Engineer: The target is an RNA-binding S4 domain protein from Eubacteriales, possibly just one domain of it: MAEPIEIQTPFIKLEQLLKLAGAFPTGGGCKEAIQSGQVQVNGAVCLLRGKKLHPGDQVTCGGHIWQVITP

The starting binder is a nanobody, numbered sequentially along its chain: QVQLVESGGGLVQAGDSLRVSCAGSGFTSGHNIMGWFRQAPGKEREFVASITDDGKAYYADSVRGRFTISRDNAESMMYLQMNSLKPEDTAVYYCAAYLEYDDDEYEGYSLEYWGQGTQVTVSS

Predicted complex (target, then binder):
Amino acid sequence: MAEPIEIQTPFIKLEQLLKLAGAFPTGGGCKEAIQSGQVQVNGAVCLLRGKKLHPGDQVTCGGHIWQVITP
Amino acid sequence: QVQLVESGGGLVQAGDSLRVSCAGSGFTSGHNIMGWFRQAPGKEREFVASITDDGKAYYADSVRGRFTISRDNAESMMYLQMNSLKPEDTAVYYCAAYLEYDDDEYEGYSLEYWGQGTQVTVSS
Repeated sequence: MAEPIEIQTPFIKLEQLLKLAGAFPTGGGCKEAIQSGQVQVNGAVCLLRGKKLHPGDQVTCGGHIWQVITP
Repeated sequence: QVQLVESGGGLVQAGDSLRVSCAGSGFTSGHNIMGWFRQAPGKEREFVASITDDGKAYYADSVRGRFTISRDNAESMMYLQMNSLKPEDTAVYYCAAYLEYDDDEYEGYSLEYWGQGTQVTVSS
């Protein structure tokens, strides 16, 4: 169910994860989605564009689920 | 140290209006977003509204058109004007503040703060 997002760094910021995953194809979409309460981190709505996500963290938006993993 | 204190909750009848306030301290600089969340008994905390430091507001569908979020950055205050209240608006209302900072070499960091909540009860 969750799509894996493999990171080579200790963390990835929430907005960067959404951009990497291609969650919003048009400009400003990732910022707007976060600030409007559409994005959850580990089941809780997160308004923080720079929320640090580590391996094991899960992001939900628009029916999509991503999980951060380590190589 | 950031502190958030909600006030203005109470018991009202359906159709009434109520304004809740969030007083902040310890965050007068940097870019931030603030918001209101609510939690009814036995339910998960849900998003109600958010407002950016330059005044752009966002609302959950369930409250759009009835609630208005505003902030006064000079006084470190945020408000939620709740009109046309319904019994399903009954919940503990929490304010939240999200602070993000950049630095020279690091992408910055983010801090999340919550108030203790204020009870809003809407009777039919």

How does it sit?

Analyst: All structures and binding changes here are computed, not measured. The binder's framework residues F37 and F47 cover target V45 and L47, with F47 also reaching S36 and G37. In CDR1, I33 meets target Q35 and L47. In CDR2, S50 hydrogen-bonds to the target's Q35 backbone, and Y58 lies along helical E32, Q35 and S36. CDR3 holds a target loop: Y98 rests against L47 and L48, S110 against L48, and E100 hydrogen-bonds to the backbone of R49 and G50.

Engineer: The opening round is Y106P in CDR3, where the tyrosine grazes target K52. Is tighter binding predicted?

Analyst: Yes, and it becomes the baseline. Proline nestles against target P10 and F11, and its backbone hydrogen-bonds to H54. Its rigid ring may favor a loop shape that reaches this patch.

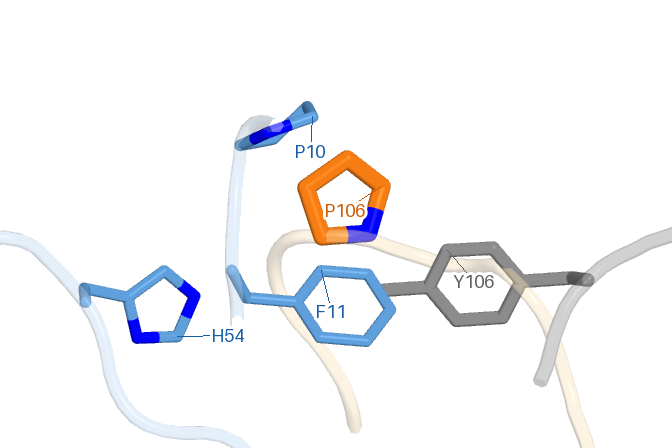
Y106P near target P10, F11 and H54, with the old binder overlaid on the new pose; close-ups show old side chains gray, new ones orange and target residues blue. Dashes in these pictures mark polar contacts in a single prediction; only those that persist from model to model count as bonds in the text.

Engineer: Y98E replaces the CDR3 ring against target L47 and L48. How would you classify it?

Analyst: As strongly affinity-reducing in the prediction, with no reliable placement of the binder. A charged carboxylate is probably a poor cover for two greasy leucines.

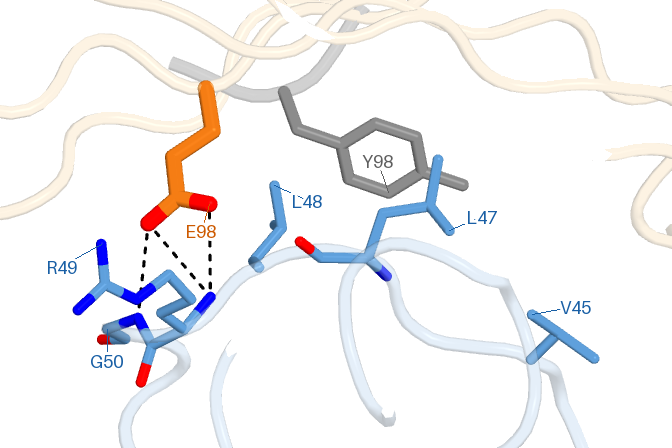
Y98E with target V45 and L47 through G50.

Engineer: Binder Y58 lies along target E32, Q35 and S36, hydrogen-bonding to E32 in this baseline. After Y58L, how well does it bind?

Analyst: Far less well, by prediction, and the pose becomes uncertain. Leucine lacks both the flat ring and the hydroxyl that seem to suit this polar helix surface.

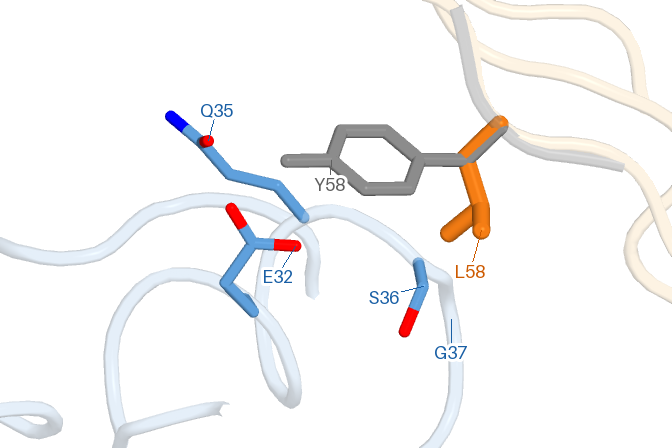
Y58L overlaid on the earlier pose, with target E32, Q35, S36 and G37.

Engineer: Binder E100 touches target L48 and R49 and bonds to the R49 and G50 backbone. What is the net effect of E100T?

Analyst: A large computed loss. Threonine only brushes L48. It is probably too short to reach the backbone amides that a carboxylate can accept hydrogen bonds from.

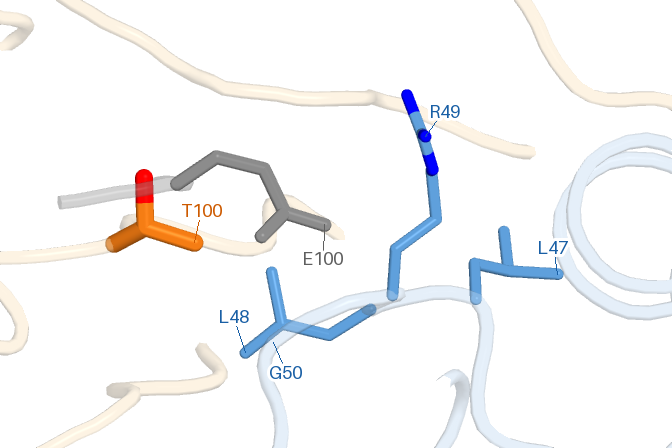
E100T with target L47 through G50.

Engineer: This round pairs E100V with K56T, at a CDR2 lysine that skims target E32. Is that beneficial?

Analyst: No, it is predicted to be highly detrimental. T56 has no lasting contact, and V100 keeps only L48. Valine's side chain cannot hydrogen-bond, a plausible cause, though the lysine's share is unknown.

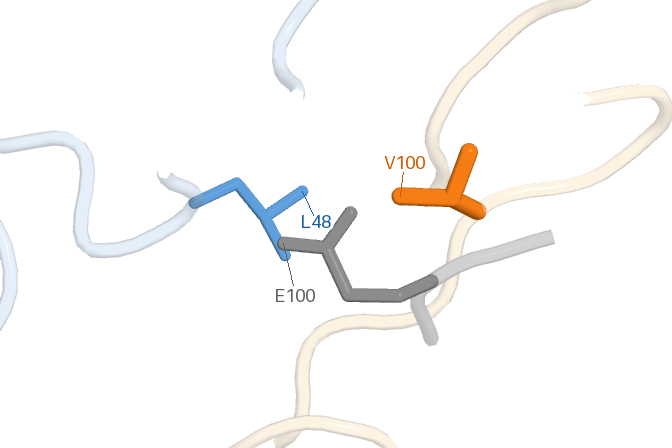
E100V beside target L48, with the old binder overlaid on the new pose.

Engineer: Y98V with E100V changes both the ring on target L47 and L48 and the glutamate at R49 and G50. Does it bind more tightly?

Analyst: No, modelled binding is much weaker, and no dependable pose emerges. Two small side chains presumably leave that loop with less cover and without its polar partner.

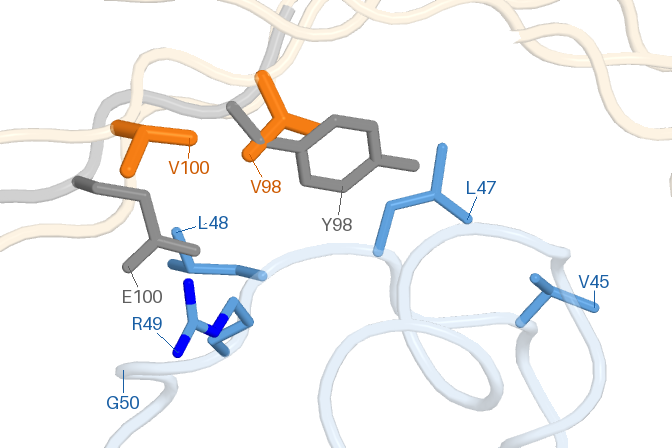
Y98V and E100V with target V45 and L47 through G50.

Engineer: E100Y replaces the same glutamate, while D102Q alters a CDR3 aspartate salt-bridged to target K13. Which class is this pair?

Analyst: Sharply affinity-reducing, as computed, with no trustworthy placement. It removes two negative charges near basic target residues, and either could matter.

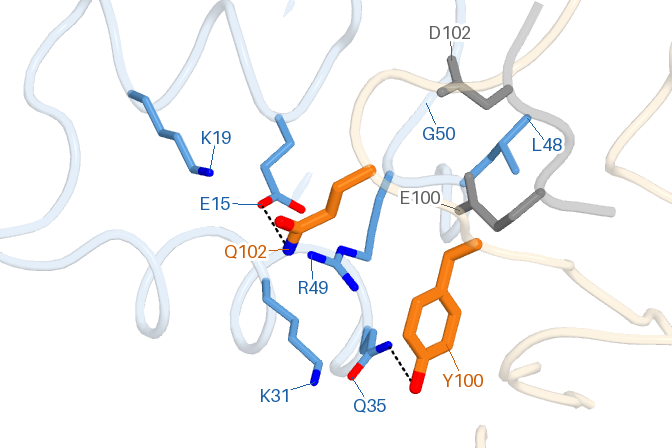
E100Y and D102Q with target E15, K19, K31, Q35, L48, R49 and G50.

Engineer: Neither G30 in CDR1 nor Y109 in CDR3 holds a steady target contact. How is binding after G30S with Y109N?

Analyst: Predicted to be better, so both enter the baseline. Neither new residue makes a steady contact either, so the contacts don't explain the gain, and neither substitution can be credited alone.

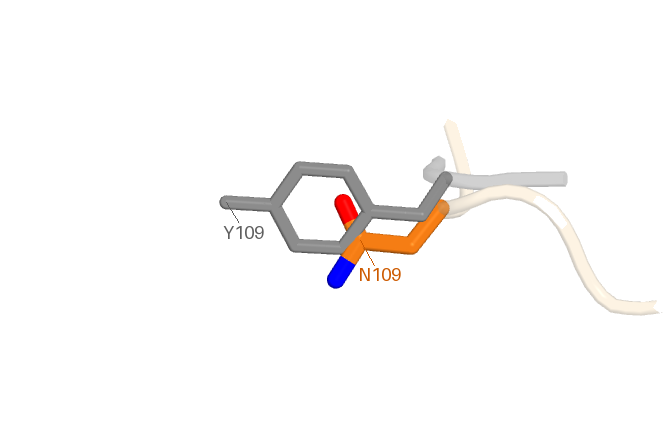
Y109N, with no target residue close enough to draw.

Engineer: Y98W and E100I again replace the binder residues holding target L47 through G50. What is the net effect?

Analyst: A heavy predicted loss, with the pose unresolved. Tryptophan may be too bulky, but isoleucine also gives up the glutamate's hydrogen bonds, so we can't judge the larger ring separately.

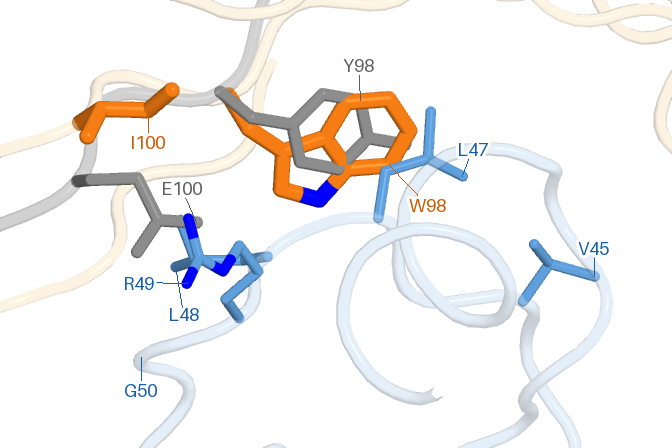
Y98W and E100I with target V45 and L47 through G50.

Engineer: L111 in CDR3 just brushes target L48. Does L111E help?

Analyst: No, it is computed to be inconsequential, and the baseline stays. The glutamate lies against target L48 and K51, forming a salt bridge with K51. Meanwhile, binder F47 loses V45, and E100 loses R49, hydrogen bond included. These changes may cancel.

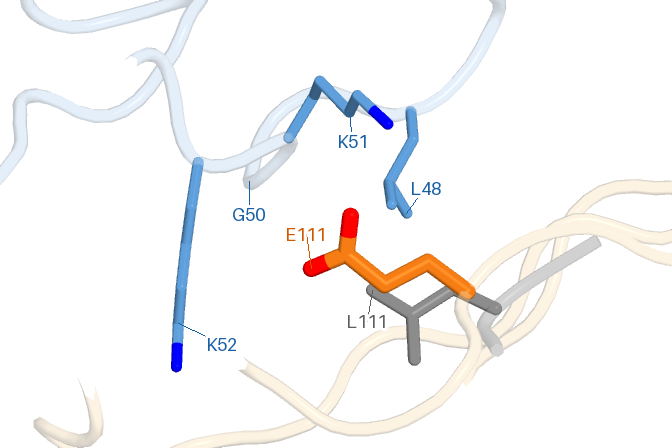
L111E with target L48, G50, K51 and K52.

Engineer: Y58R puts arginine in place of the ring along target E32, Q35 and S36. Is binding tighter?

Analyst: No, it is expected to be far weaker, and the binder has no convincing placement. Arginine could in principle pair with E32, but as with leucine, losing tyrosine's shape seems costly.

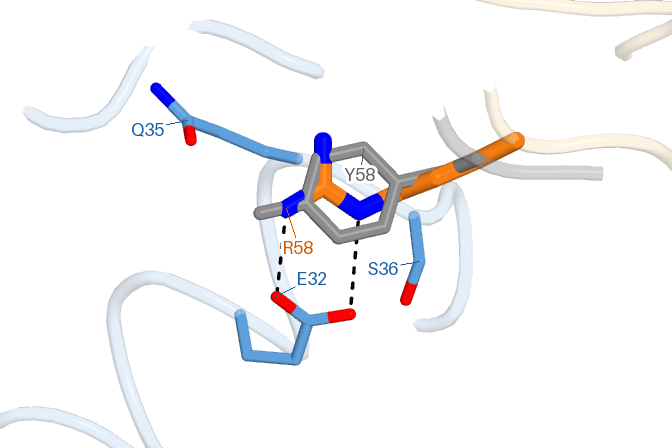
Y58R with target E32, Q35 and S36.

Engineer: How would you class L111M, at the leucine that skims target L48?

Analyst: Neutral in the model, so it isn't kept. Methionine also skims L48. Binder N109 gains a hydrogen bond to target K52, and S110 settles against L48 and G50. In exchange, D103 loses its salt bridge to K52, E105 its backbone bond to K52, and P106 its bond to H54. CDR3 seems to have comparable alternative arrangements.

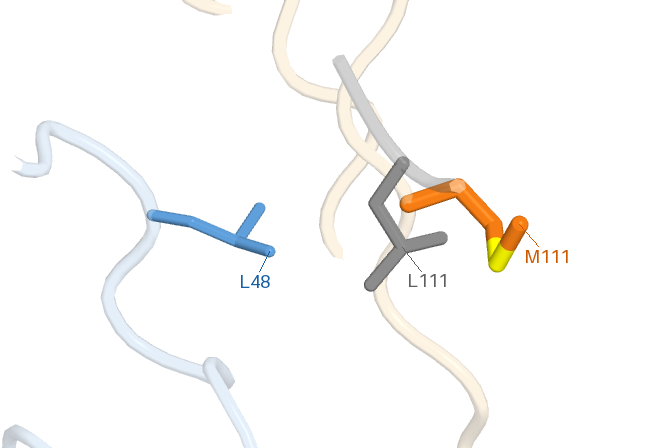
L111M beside target L48.

Engineer: Y101 in CDR3 has no persistent target contact. How does the binder fare after Y101F?

Analyst: About as well as before, by prediction, so tyrosine stays. Phenylalanine is equally unengaged, and the hydroxyl appears dispensable.

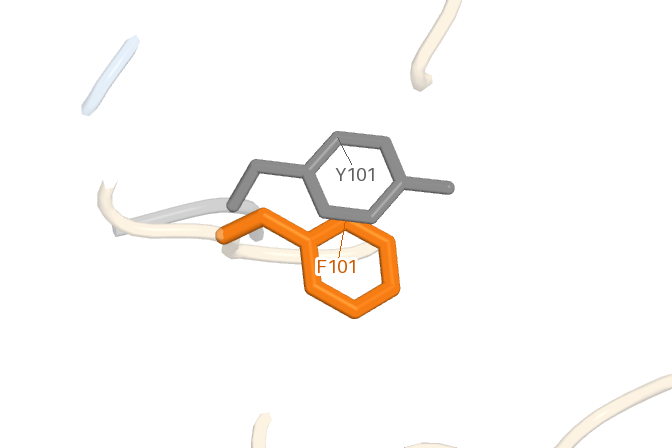
Y101F, with no target residue within drawing range.

Engineer: P106Y restores tyrosine where proline meets target P10, F11 and H54. What is the net effect?

Analyst: Essentially none is predicted, and proline stays. Tyrosine's backbone bonds to target K52, while binder D103 and E105 lose their links to it. Proline's earlier advantage doesn't recur, perhaps because the baseline now carries S30 and N109.

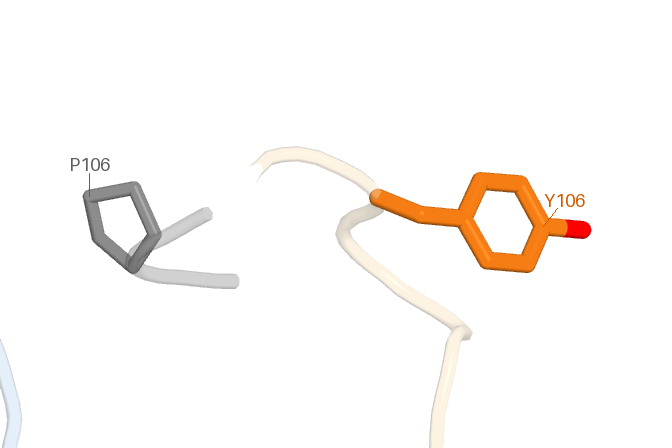
P106Y with the old binder overlaid on the new pose and no target residue near enough to draw.

Engineer: Is Y101R beneficial, adding charge at that unengaged tyrosine?

Analyst: No, its computed effect is negligible, and it is dropped. Arginine finds no steady partner either, suggesting this side chain lies outside the interface.

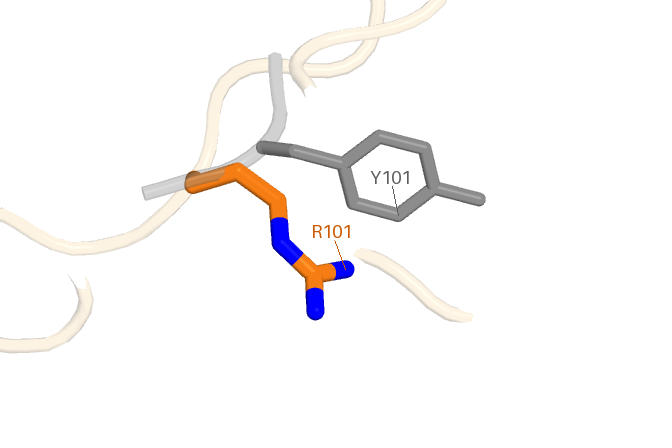
Y101R, with no target residue close enough to show.

Engineer: S50G removes the CDR2 side chain that hydrogen-bonds to the target's Q35 backbone. Does binding tighten?

Analyst: No, predicted binding is weaker. Glycine makes no stable contact. Binder S110 gains L48 and G50, while D103, E105 and P106 lose their bonds to K52 and H54. Similar shifts accompany the neutral L111M, so the missing hydroxyl is the likelier cause.

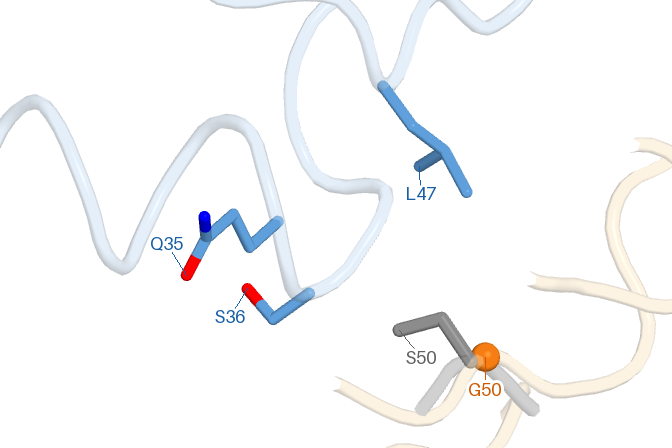
S50G with target Q35, S36 and L47.

Engineer: I33 in CDR1 sits against target Q35 and L47. How would you classify I33L?

Analyst: Affinity-enhancing in the prediction, making it the new baseline. Leucine touches the same residues, and CDR3 trades contacts as it does with L111M, so the contacts alone don't explain the gain. Branching farther from the backbone may simply fit better.

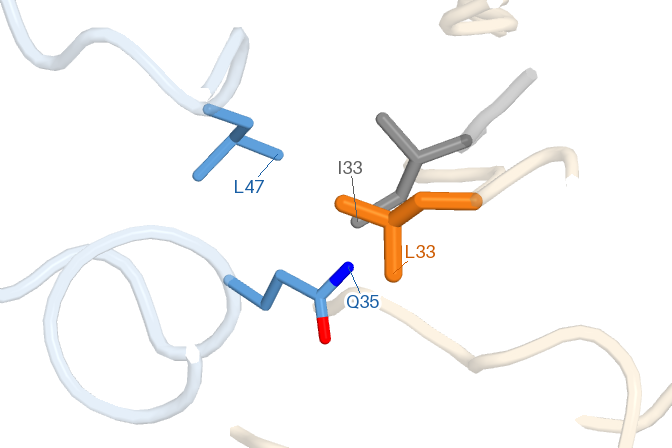
I33L with target Q35 and L47.

Engineer: D54G changes a CDR2 aspartate with no steady contact, alongside L111E at the edge of target L48. How well does that bind?

Analyst: About as well as the baseline, as modelled, so neither is kept. G54 stays unengaged, and E111 only grazes L48, without the earlier K51 salt bridge. Both positions seem peripheral.

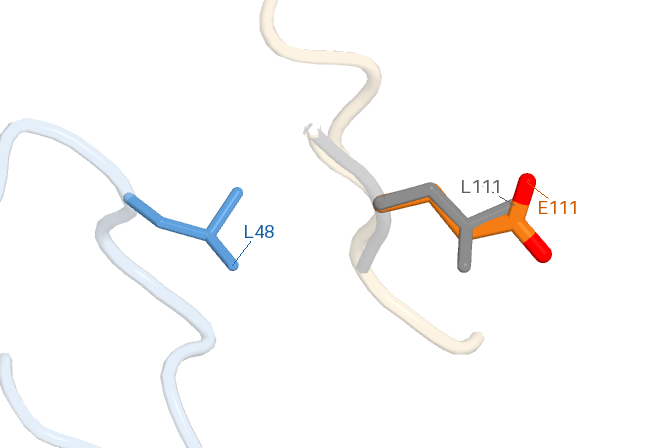
L111E next to target L48.

Engineer: E100L replaces the glutamate that touches target L48 and bonds to the R49 and G50 backbone. What is the net effect?

Analyst: A large predicted loss. Leucine scarcely reaches R49, while binder N109 loses its bond to K52 and S110 loses G50. Hydrophobic bulk apparently cannot replace the carboxylate's hydrogen bonds.

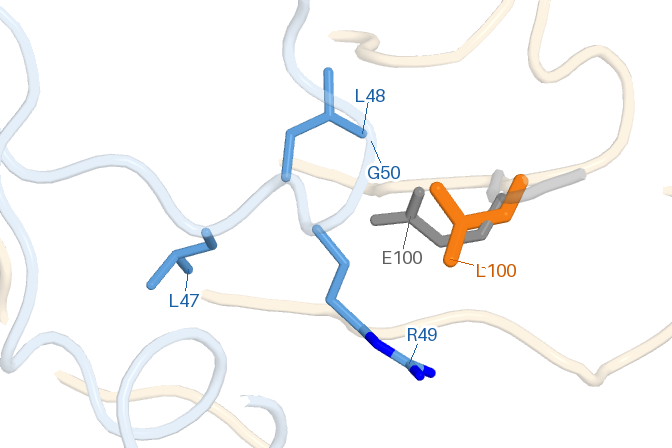
E100L with target L47 through G50.

Engineer: Which design comes out best overall?

Analyst: The one carrying G30S, I33L, Y106P and Y109N, predicted to bind far better than the start: QVQLVESGGGLVQAGDSLRVSCAGSGFTSSHNLMGWFRQAPGKEREFVASITDDGKAYYADSVRGRFTISRDNAESMMYLQMNSLKPEDTAVYYCAAYLEYDDDEPEGNSLEYWGQGTQVTVSS

Its modelled interface is confident and retains the starting core. The backbones of binder P106 and G108 now hydrogen-bond to target K13, N109 bonds to K52, and S110 rests against L48 and G50.

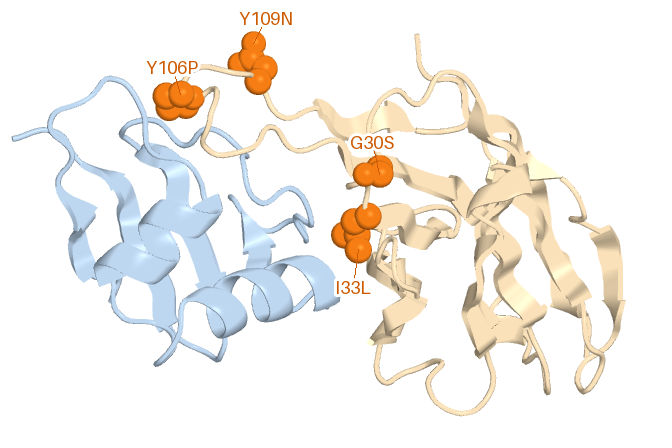
The final complex, with the target pale blue, the binder pale orange and side chains that differ from the start as orange spheres.

Engineer: So what does this target want from a binder?

Analyst: The predictions favor hydrophobic cover over target V45, L47 and L48, supplied by binder L33, Y98 and the unvaried F37 and F47. Along the target helix, they favor tyrosine at binder position 58 and a serine hydroxyl at 50 for the Q35 backbone. At 100, they favor glutamate to hydrogen-bond with the target's R49 and G50 backbone.

Binder positions 101 and 111 tolerate the substitutions tried, and CDR3's contacts around target K52 and H54 seem interchangeable. The predictions argue against glutamate at 98, leucine or arginine at 58, glycine at 50, and short or nonpolar replacements for E100.